Side-chain changes in a minibinder against Type-5 uracil-DNA glycosylase

The target is Type-5 uracil-DNA glycosylase, with the sequence: MNIEKLNREIISCRKCTRLVEYRSSRSPRAGFAGETYWNKPITGYGSIGSRILIVGLAPAFDGGNRTGRIFTGDKSSDFLISSLYAAGLANMPTSERKDDGLKYIDTYITLALKCAPPDNKPEKEELNNCSGFFEKEIEQMENLKAILCLGKIAFDSTLKFFRAHQINTRGIKFIHGKYYNIGGVRLYCSYHPSPRNVNTGLLRKEEFISLLKKIRNFVG

The starting binder, 67 residues long, has the sequence: QSRLIYVLVLDNDDDDSDDEEDRARLRRVDFSRLSPAAQLDIEQQYRDPDYRRILAAARAREEAAQQ

Predicted structure:
Amino acid sequence: MNIEKLNREIISCRKCTRLVEYRSSRSPRAGFAGETYWNKPITGYGSIGSRILIVGLAPAFDGGNRTGRIFTGDKSSDFLISSLYAAGLANMPTSERKDDGLKYIDTYITLALKCAPPDNKPEKEELNNCSGFFEKEIEQMENLKAILCLGKIAFDSTLKFFRAHQINTRGIKFIHGKYYNIGGVRLYCSYHPSPRNVNTGLLRKEEFISLLKKIRNFVG
Amino acid sequence: QSRLIYVLVLDNDDDDSDDEEDRARLRRVDFSRLSPAAQLDIEQQYRDPDYRRILAAARAREEAAQQ
């Protein structure tokens, strides 16, 4: 299956009734009054031929669910995209809307869950329903060398992919800053760049940029 | 209420021969202010005896270094 066909299947998906209802259920935030929200599943972004894969959790209701592009229009995207730019993995430091000219460099970014969940808390069944799309994305990345998981949910979804491909994941645990050599790639772990995690100091900008640079150096 | 906890941070430099416990650092954070997903992640980490042992060793190293 090519990525264009997969993305059409992702955008049209209605498997998770709770998420289908939620993604279109709320009025726009006051700052976004008058905007027409995307209110559909969110595809990955970047070249499928990339050597770096970054995996997030799910779209934010007023972020990707609003703008129609992954990591676009919210505070988590501000942190992530400016860090990618500083590490040489994006052509510009901002991600405001689909047509802003943002391109990733040697990097494809996707989500474990393609629909915004209430309170950013997906149910296990929803992750299971969605895992087939995530698996098919990774399978098409023929040049993949490194995966960066943003949070444990993304990490567990990636381990599920490895197990589905007969790769033993015993002893592989989510620890911020750690990497593993597994399945022919390096798997890196980071806490998710949500505003709460950044504002409390759990995830620090300079350390995150350094991690991205190490990943870029590894893939060469 | 504020709930300060320690979490482990590994600095994975190019030298892969180092013991994970020797490379582990501590980061102190206010658990009550973290995202719900991060709270769950940390709760699951704390259930792991290996994680707790590494964390205790890192705390002991930092206390020794302050003397």

All structures and binding effects described here are predicted by computation, and none has been measured.

1. The first variant carries S35L. Binder loop residue S35 hydrogen bonds to target N197 through both its backbone and its side chain. Predicted affinity decreases sharply from that of the starting design, which remains the incumbent. No reliable binding arrangement emerges, plausibly because leucine lacks the bonding hydroxyl and brings nonpolar bulk to a polar site.

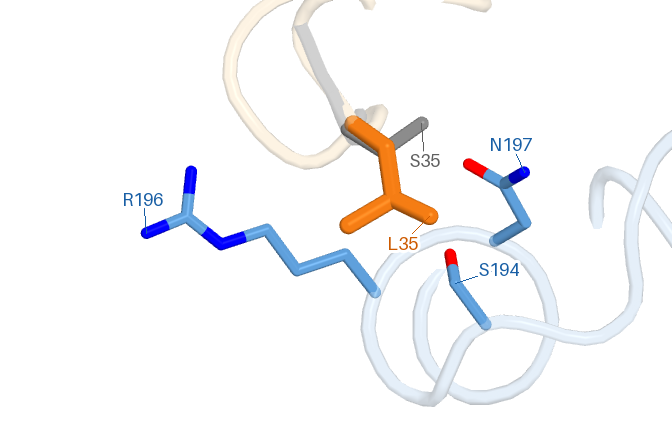
S35L overlaid on the earlier pose near target S194, R196 and N197, with the old side chain in gray, the new one in orange and target residues in blue. Dashes in these pictures mark polar contacts in a single prediction; the text follows the consensus of the predictions, so the two can differ.

2. V9I lengthens a side chain in the binder's first strand that rests against target H176. The modelled interaction gets stronger, and this variant becomes the incumbent. I9 still meets H176, while binder I42 gains contact with target Y191. The added carbon may improve the fit and subtly reseat the binder.

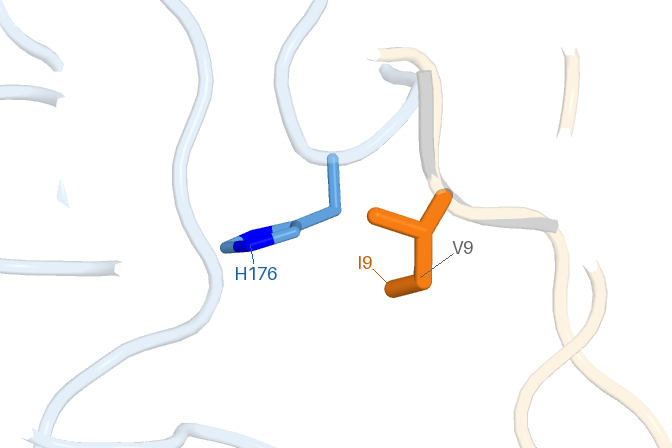
V9I beside target H176.

3. Next comes N12D+A24P+D41I. Binder N12, in a loop, lies against target Y179; A24, in the second strand, has no lasting partner; and D41, in the first helix, touches target K152 and hydrogen bonds to its backbone. The variant scores far below the incumbent and cannot be placed with confidence. Proline could disrupt the strand and isoleucine cannot keep the side-chain hydrogen bond, but no single change can be blamed.

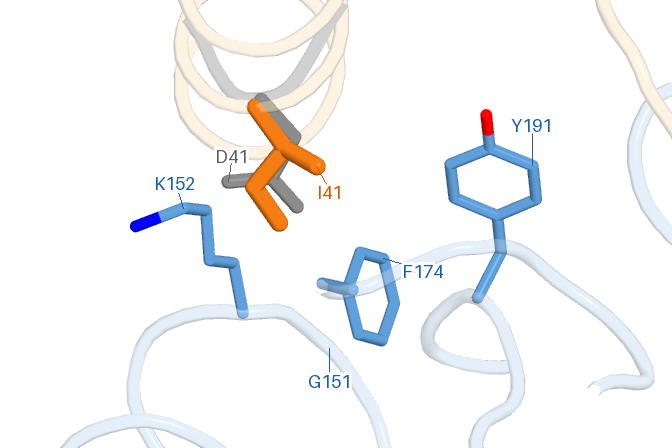
D41I overlaid on the earlier pose among target G151, K152, F174 and Y191.

4. I42V trims a carbon from the binder's first helix where it meets target Y191. The change is predicted to impair binding severely. The complex becomes uncertain, which suggests that the full reach of isoleucine matters for packing against the aromatic ring.

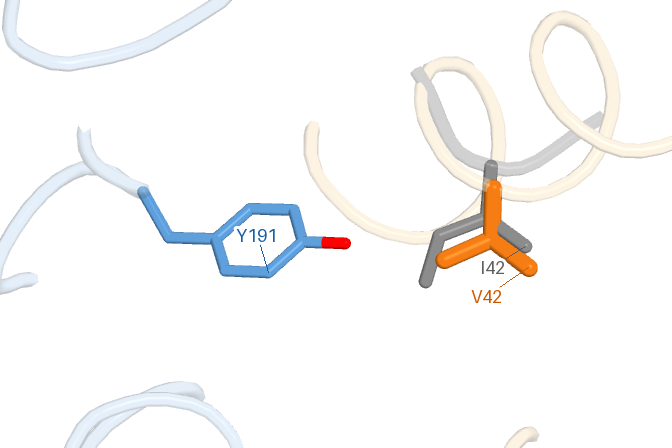
I42V next to target Y191.

5. D14W alters a binder loop residue that only grazes target Y179, R186 and K214. This variant is expected to be a much weaker binder, and it yields no dependable pose. Such faint contacts do not explain the loss, although the loop may be unable to accommodate a large indole ring.

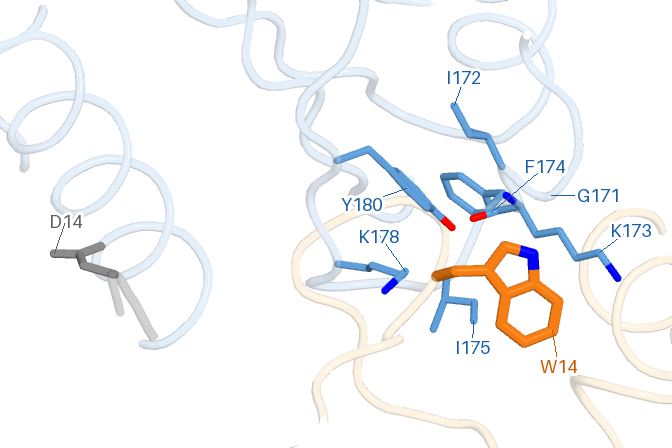
D14W superimposed on the earlier pose near target K173, F174, I175, K178 and Y180.

6. In the binder's second helix, D50Y replaces an aspartate that forms a salt bridge with target K173. The modelled interaction gets far weaker. The binder's placement is no longer clear, and a likely cause is that neutral tyrosine cannot pair with the lysine's positive charge.

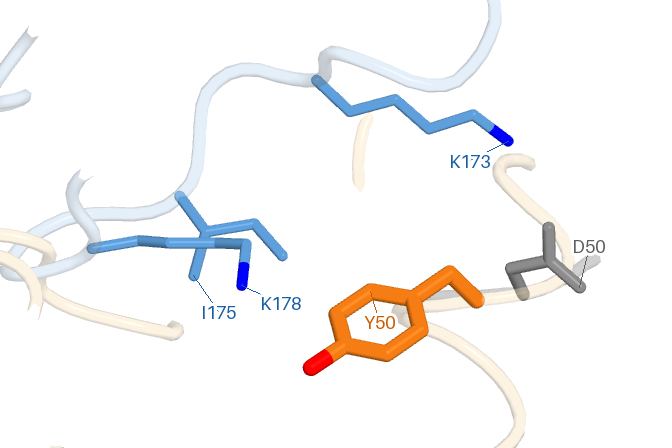
D50Y overlaid on the earlier pose with target K173, I175 and K178.

7. Q44E falls in the binder's first helix, where glutamine lies against target K152 and hydrogen bonds to it. Predicted affinity increases, and the change joins V9I in the incumbent. E44 keeps the packing and now forms a salt bridge with K152. Glutamate has nearly the shape of glutamine, so it probably adds charge attraction with little rearrangement.

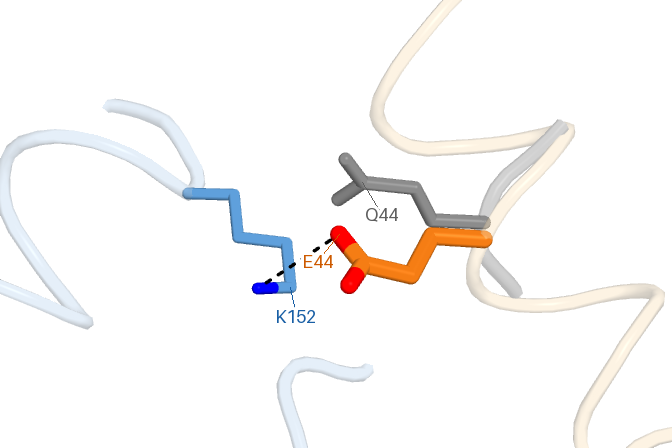
Q44E beside target K152.

8. D41E extends the binder aspartate that touches target K152 and bonds to its backbone. The variant scores below the incumbent and is set aside. E41 preserves those contacts and also reaches target F174, but binder I42 loses its packing with target Y191. The longer side chain may displace the helix, giving up more than the new contact returns.

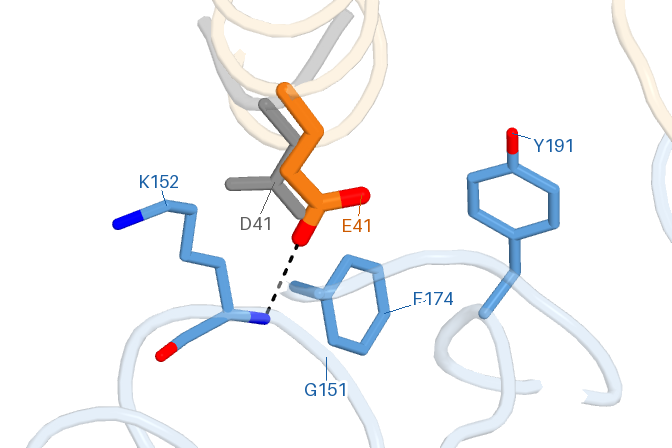
D41E among target G151, K152, F174 and Y191.

9. L40E places a charge in the binder's first helix, at a leucine with no persistent target contact. Predicted affinity decreases greatly. E40 finds no regular partner either, so the contacts leave the result unexplained. Leucine may instead support the binder's own fold.

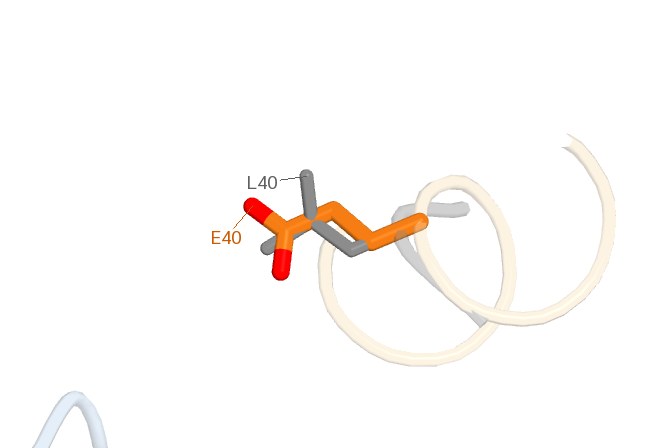
L40E, with no target residue near enough to be drawn.

10. The next variant combines L10F+L40E+Q45E. Binder L10, in the first strand, pairs backbone to backbone with target H176 and leans on K178. Binder L40 has no stable partner, while Q45, in the same helix, hydrogen bonds to target Y191 and the backbone of F174. The combination is predicted to impair binding heavily and gives no trustworthy complex. L40E is already damaging alone, so this says little about the other changes.

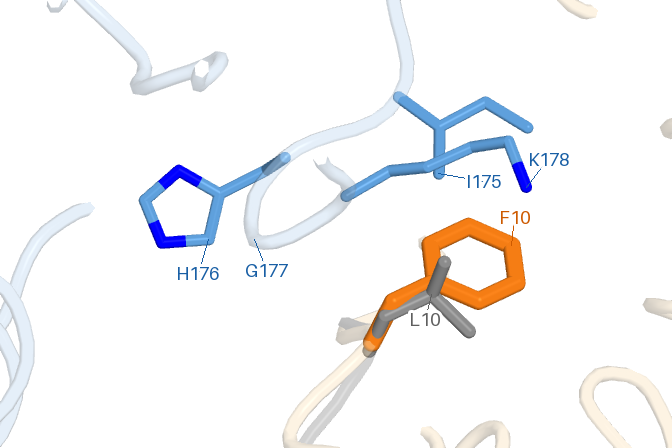
L10F superimposed on the earlier pose along target I175, H176, G177 and K178.

11. I54L exchanges isomers in the binder's second helix, at a position without sustained target contact. Predicted affinity is essentially unchanged, and the incumbent keeps I54. L54 only brushes target I175, consistent with a peripheral site where either hydrophobic shape serves.

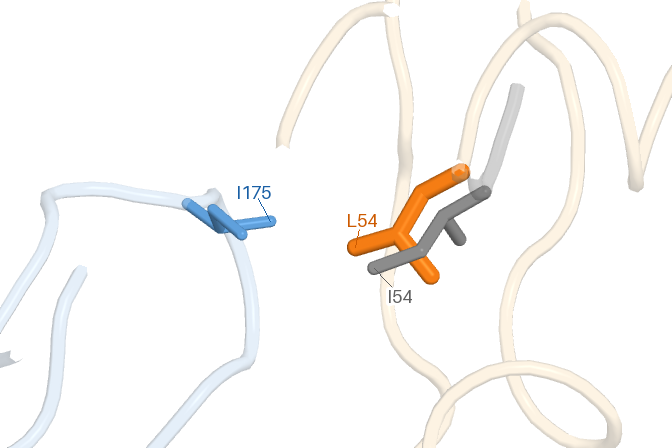
I54L near target I175.

12. Q45E now appears alone, altering the binder amide that bonds to target Y191 and the F174 backbone. The modelled interaction gets much weaker, and no convincing pose remains. Glutamine can donate a hydrogen bond, whereas charged glutamate only accepts, so the target backbone here probably needs a donor.

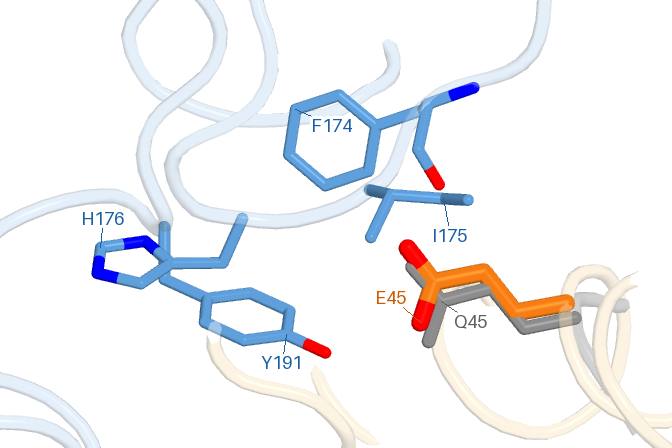
Q45E overlaid on the earlier pose near target F174, I175, H176 and Y191.

13. V29N changes a residue of the binder's second strand that sits against target L202. The variant scores far below the incumbent. Its contacts cannot be assigned reliably, but a polar amide is presumably a poor substitute for valine against a leucine side chain.

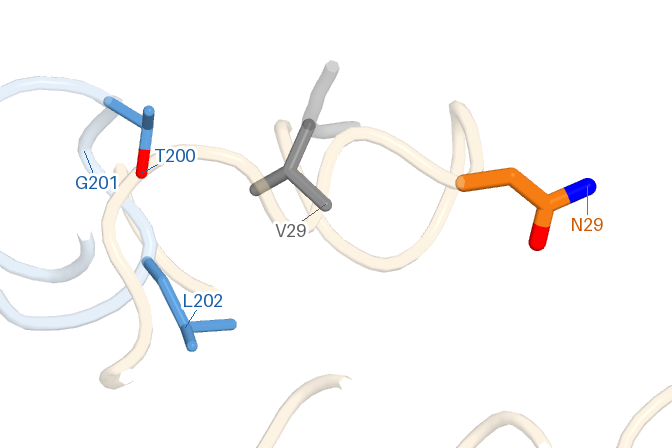
V29N superimposed on the earlier pose beside target T200, G201 and L202.

14. D41W puts an aromatic ring in place of the binder aspartate bonded to the backbone of target K152. The result is expected to be a weaker binder, so D41 stays. The binder adopts a different pose, with W41 against target P195, R196 and N199. As with D41E, the original site seems to suit a short side chain better.

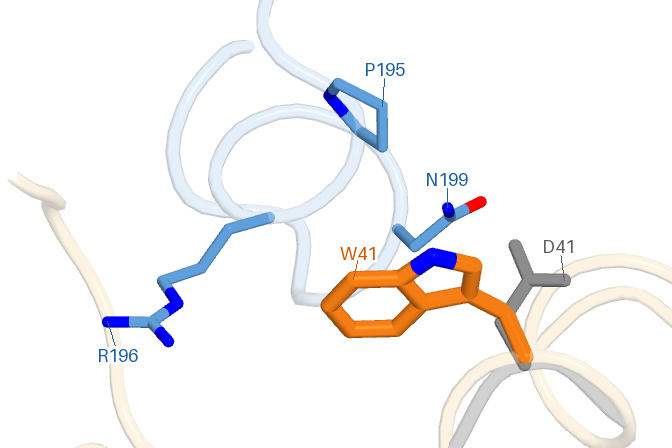
D41W with target P195, R196 and N199, the old binder overlaid on the new pose.

15. Y6E+A37Q+Q45N spans the binder's first strand and first helix. Y6 and A37 make no consistent target contact, while Q45 bonds to target Y191 and the F174 backbone. The combination is predicted to improve binding, and all three changes enter the incumbent. Binder E6 still has no partner, but Q37 meets target L57 and hydrogen bonds to the backbone of L150. Binder N45 retains the F174 bond, gives up the one to Y191 and touches target K152, while binder D50 gains packing with target K173. The reach of Q37 and the retained donor at N45 may both help, though neither is tested alone.

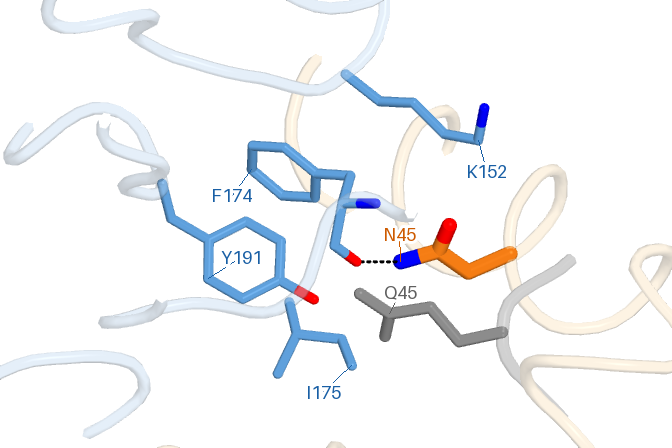
Q45N among target K152, F174, I175 and Y191.

16. N45E replaces the binder asparagine that touches target K152 and bonds to the F174 backbone. Predicted affinity decreases steeply, leaving the bound arrangement in doubt. Glutamate has now fared poorly against both amides, which supports the inference that donating a hydrogen bond matters more here than attracting the nearby lysine.

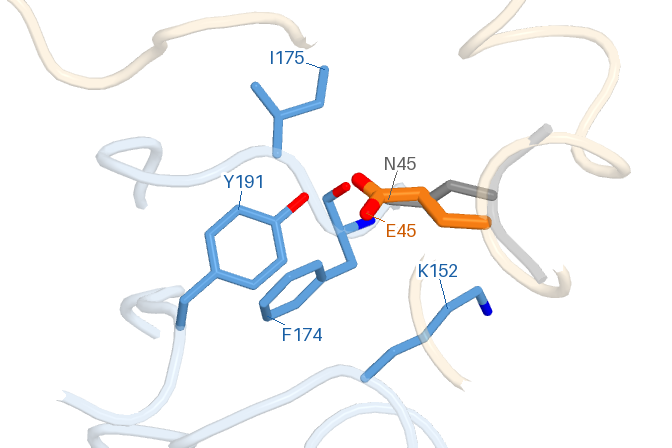
N45E overlaid on the earlier pose among target K152, F174, I175 and Y191.

17. L10W enlarges the binder strand residue that pairs with the backbone of target H176 and rests on K178. The variant scores above the incumbent and replaces it. W10 keeps those contacts and extends over target I175 and G177, although binder D14 loses a salt bridge with target R186. The broad indole probably covers enough additional surface to outweigh that loss.

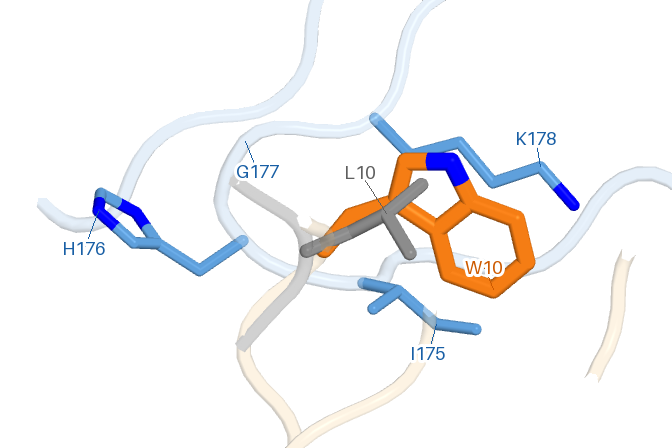
L10W along target I175, H176, G177 and K178.

18. I9W+E20D+D48W alters the binder's first strand and two loop positions. I9 lies on target H176, E20 forms a salt bridge with target K178, and D48 both packs and pairs its charge with target K173. The modelled interaction gets far weaker, with no well-defined complex. Crowding by W9, the shorter reach of D20 and the charge lost at position 48 are all possible causes that this variant cannot separate.

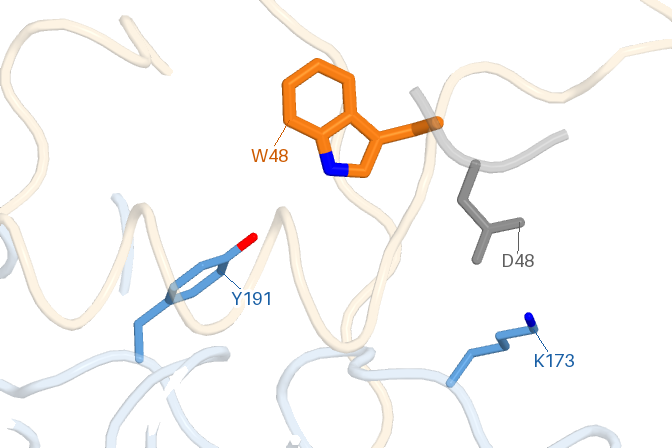
D48W superimposed on the earlier pose near target K173 and Y191.

The best design is variant 17, which carries Y6E+V9I+L10W+A37Q+Q44E+Q45N. It is expected to be a much stronger binder than the starting design, and its interface is predicted with confidence.

Its sequence is: QSRLIEVLIWDNDDDDSDDEEDRARLRRVDFSRLSPQAQLDIEENYRDPDYRRILAAARAREEAAQQ

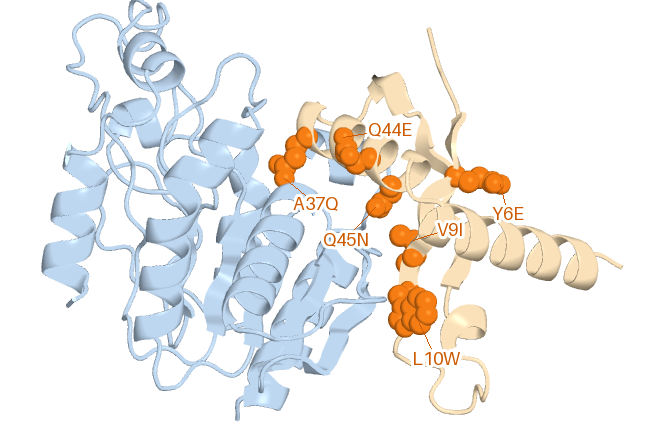
The whole final complex, with the target in pale blue, the binder in pale orange and side chains that differ from the start as orange spheres.

Along target residues I175 to Y179, the predictions favor a binder strand that pairs with the H176 backbone and covers the surface with isoleucine at position 9 and tryptophan at 10, supported by binder L8, N12 and Y51. They also favor hydrophobic side chains at binder position 29, against target L202, and at 42, where isoleucine suits target Y191 better than valine.

The polar preferences depend on the partner. Acidic binder residues E20, E44, D48 and D50 face target lysines K178, K152 and K173, although E44 shows only packing in the final model, and binder R27 pairs with target E207. Hydrogen bonds come from serine at binder position 35 to target N197, a short aspartate at 41 to the target K152 backbone, and an amide at 45 to the target F174 backbone. Glutamine at 37 may add support at target L150.

The predictions disfavor glutamate at binder positions 40 and 45, larger side chains at 41, leucine at 35, asparagine at 29, and the aromatic replacements tried for D14 and D50. Overall, they favor adding charge or surface where the existing packing and hydrogen bonds to the target backbone are preserved.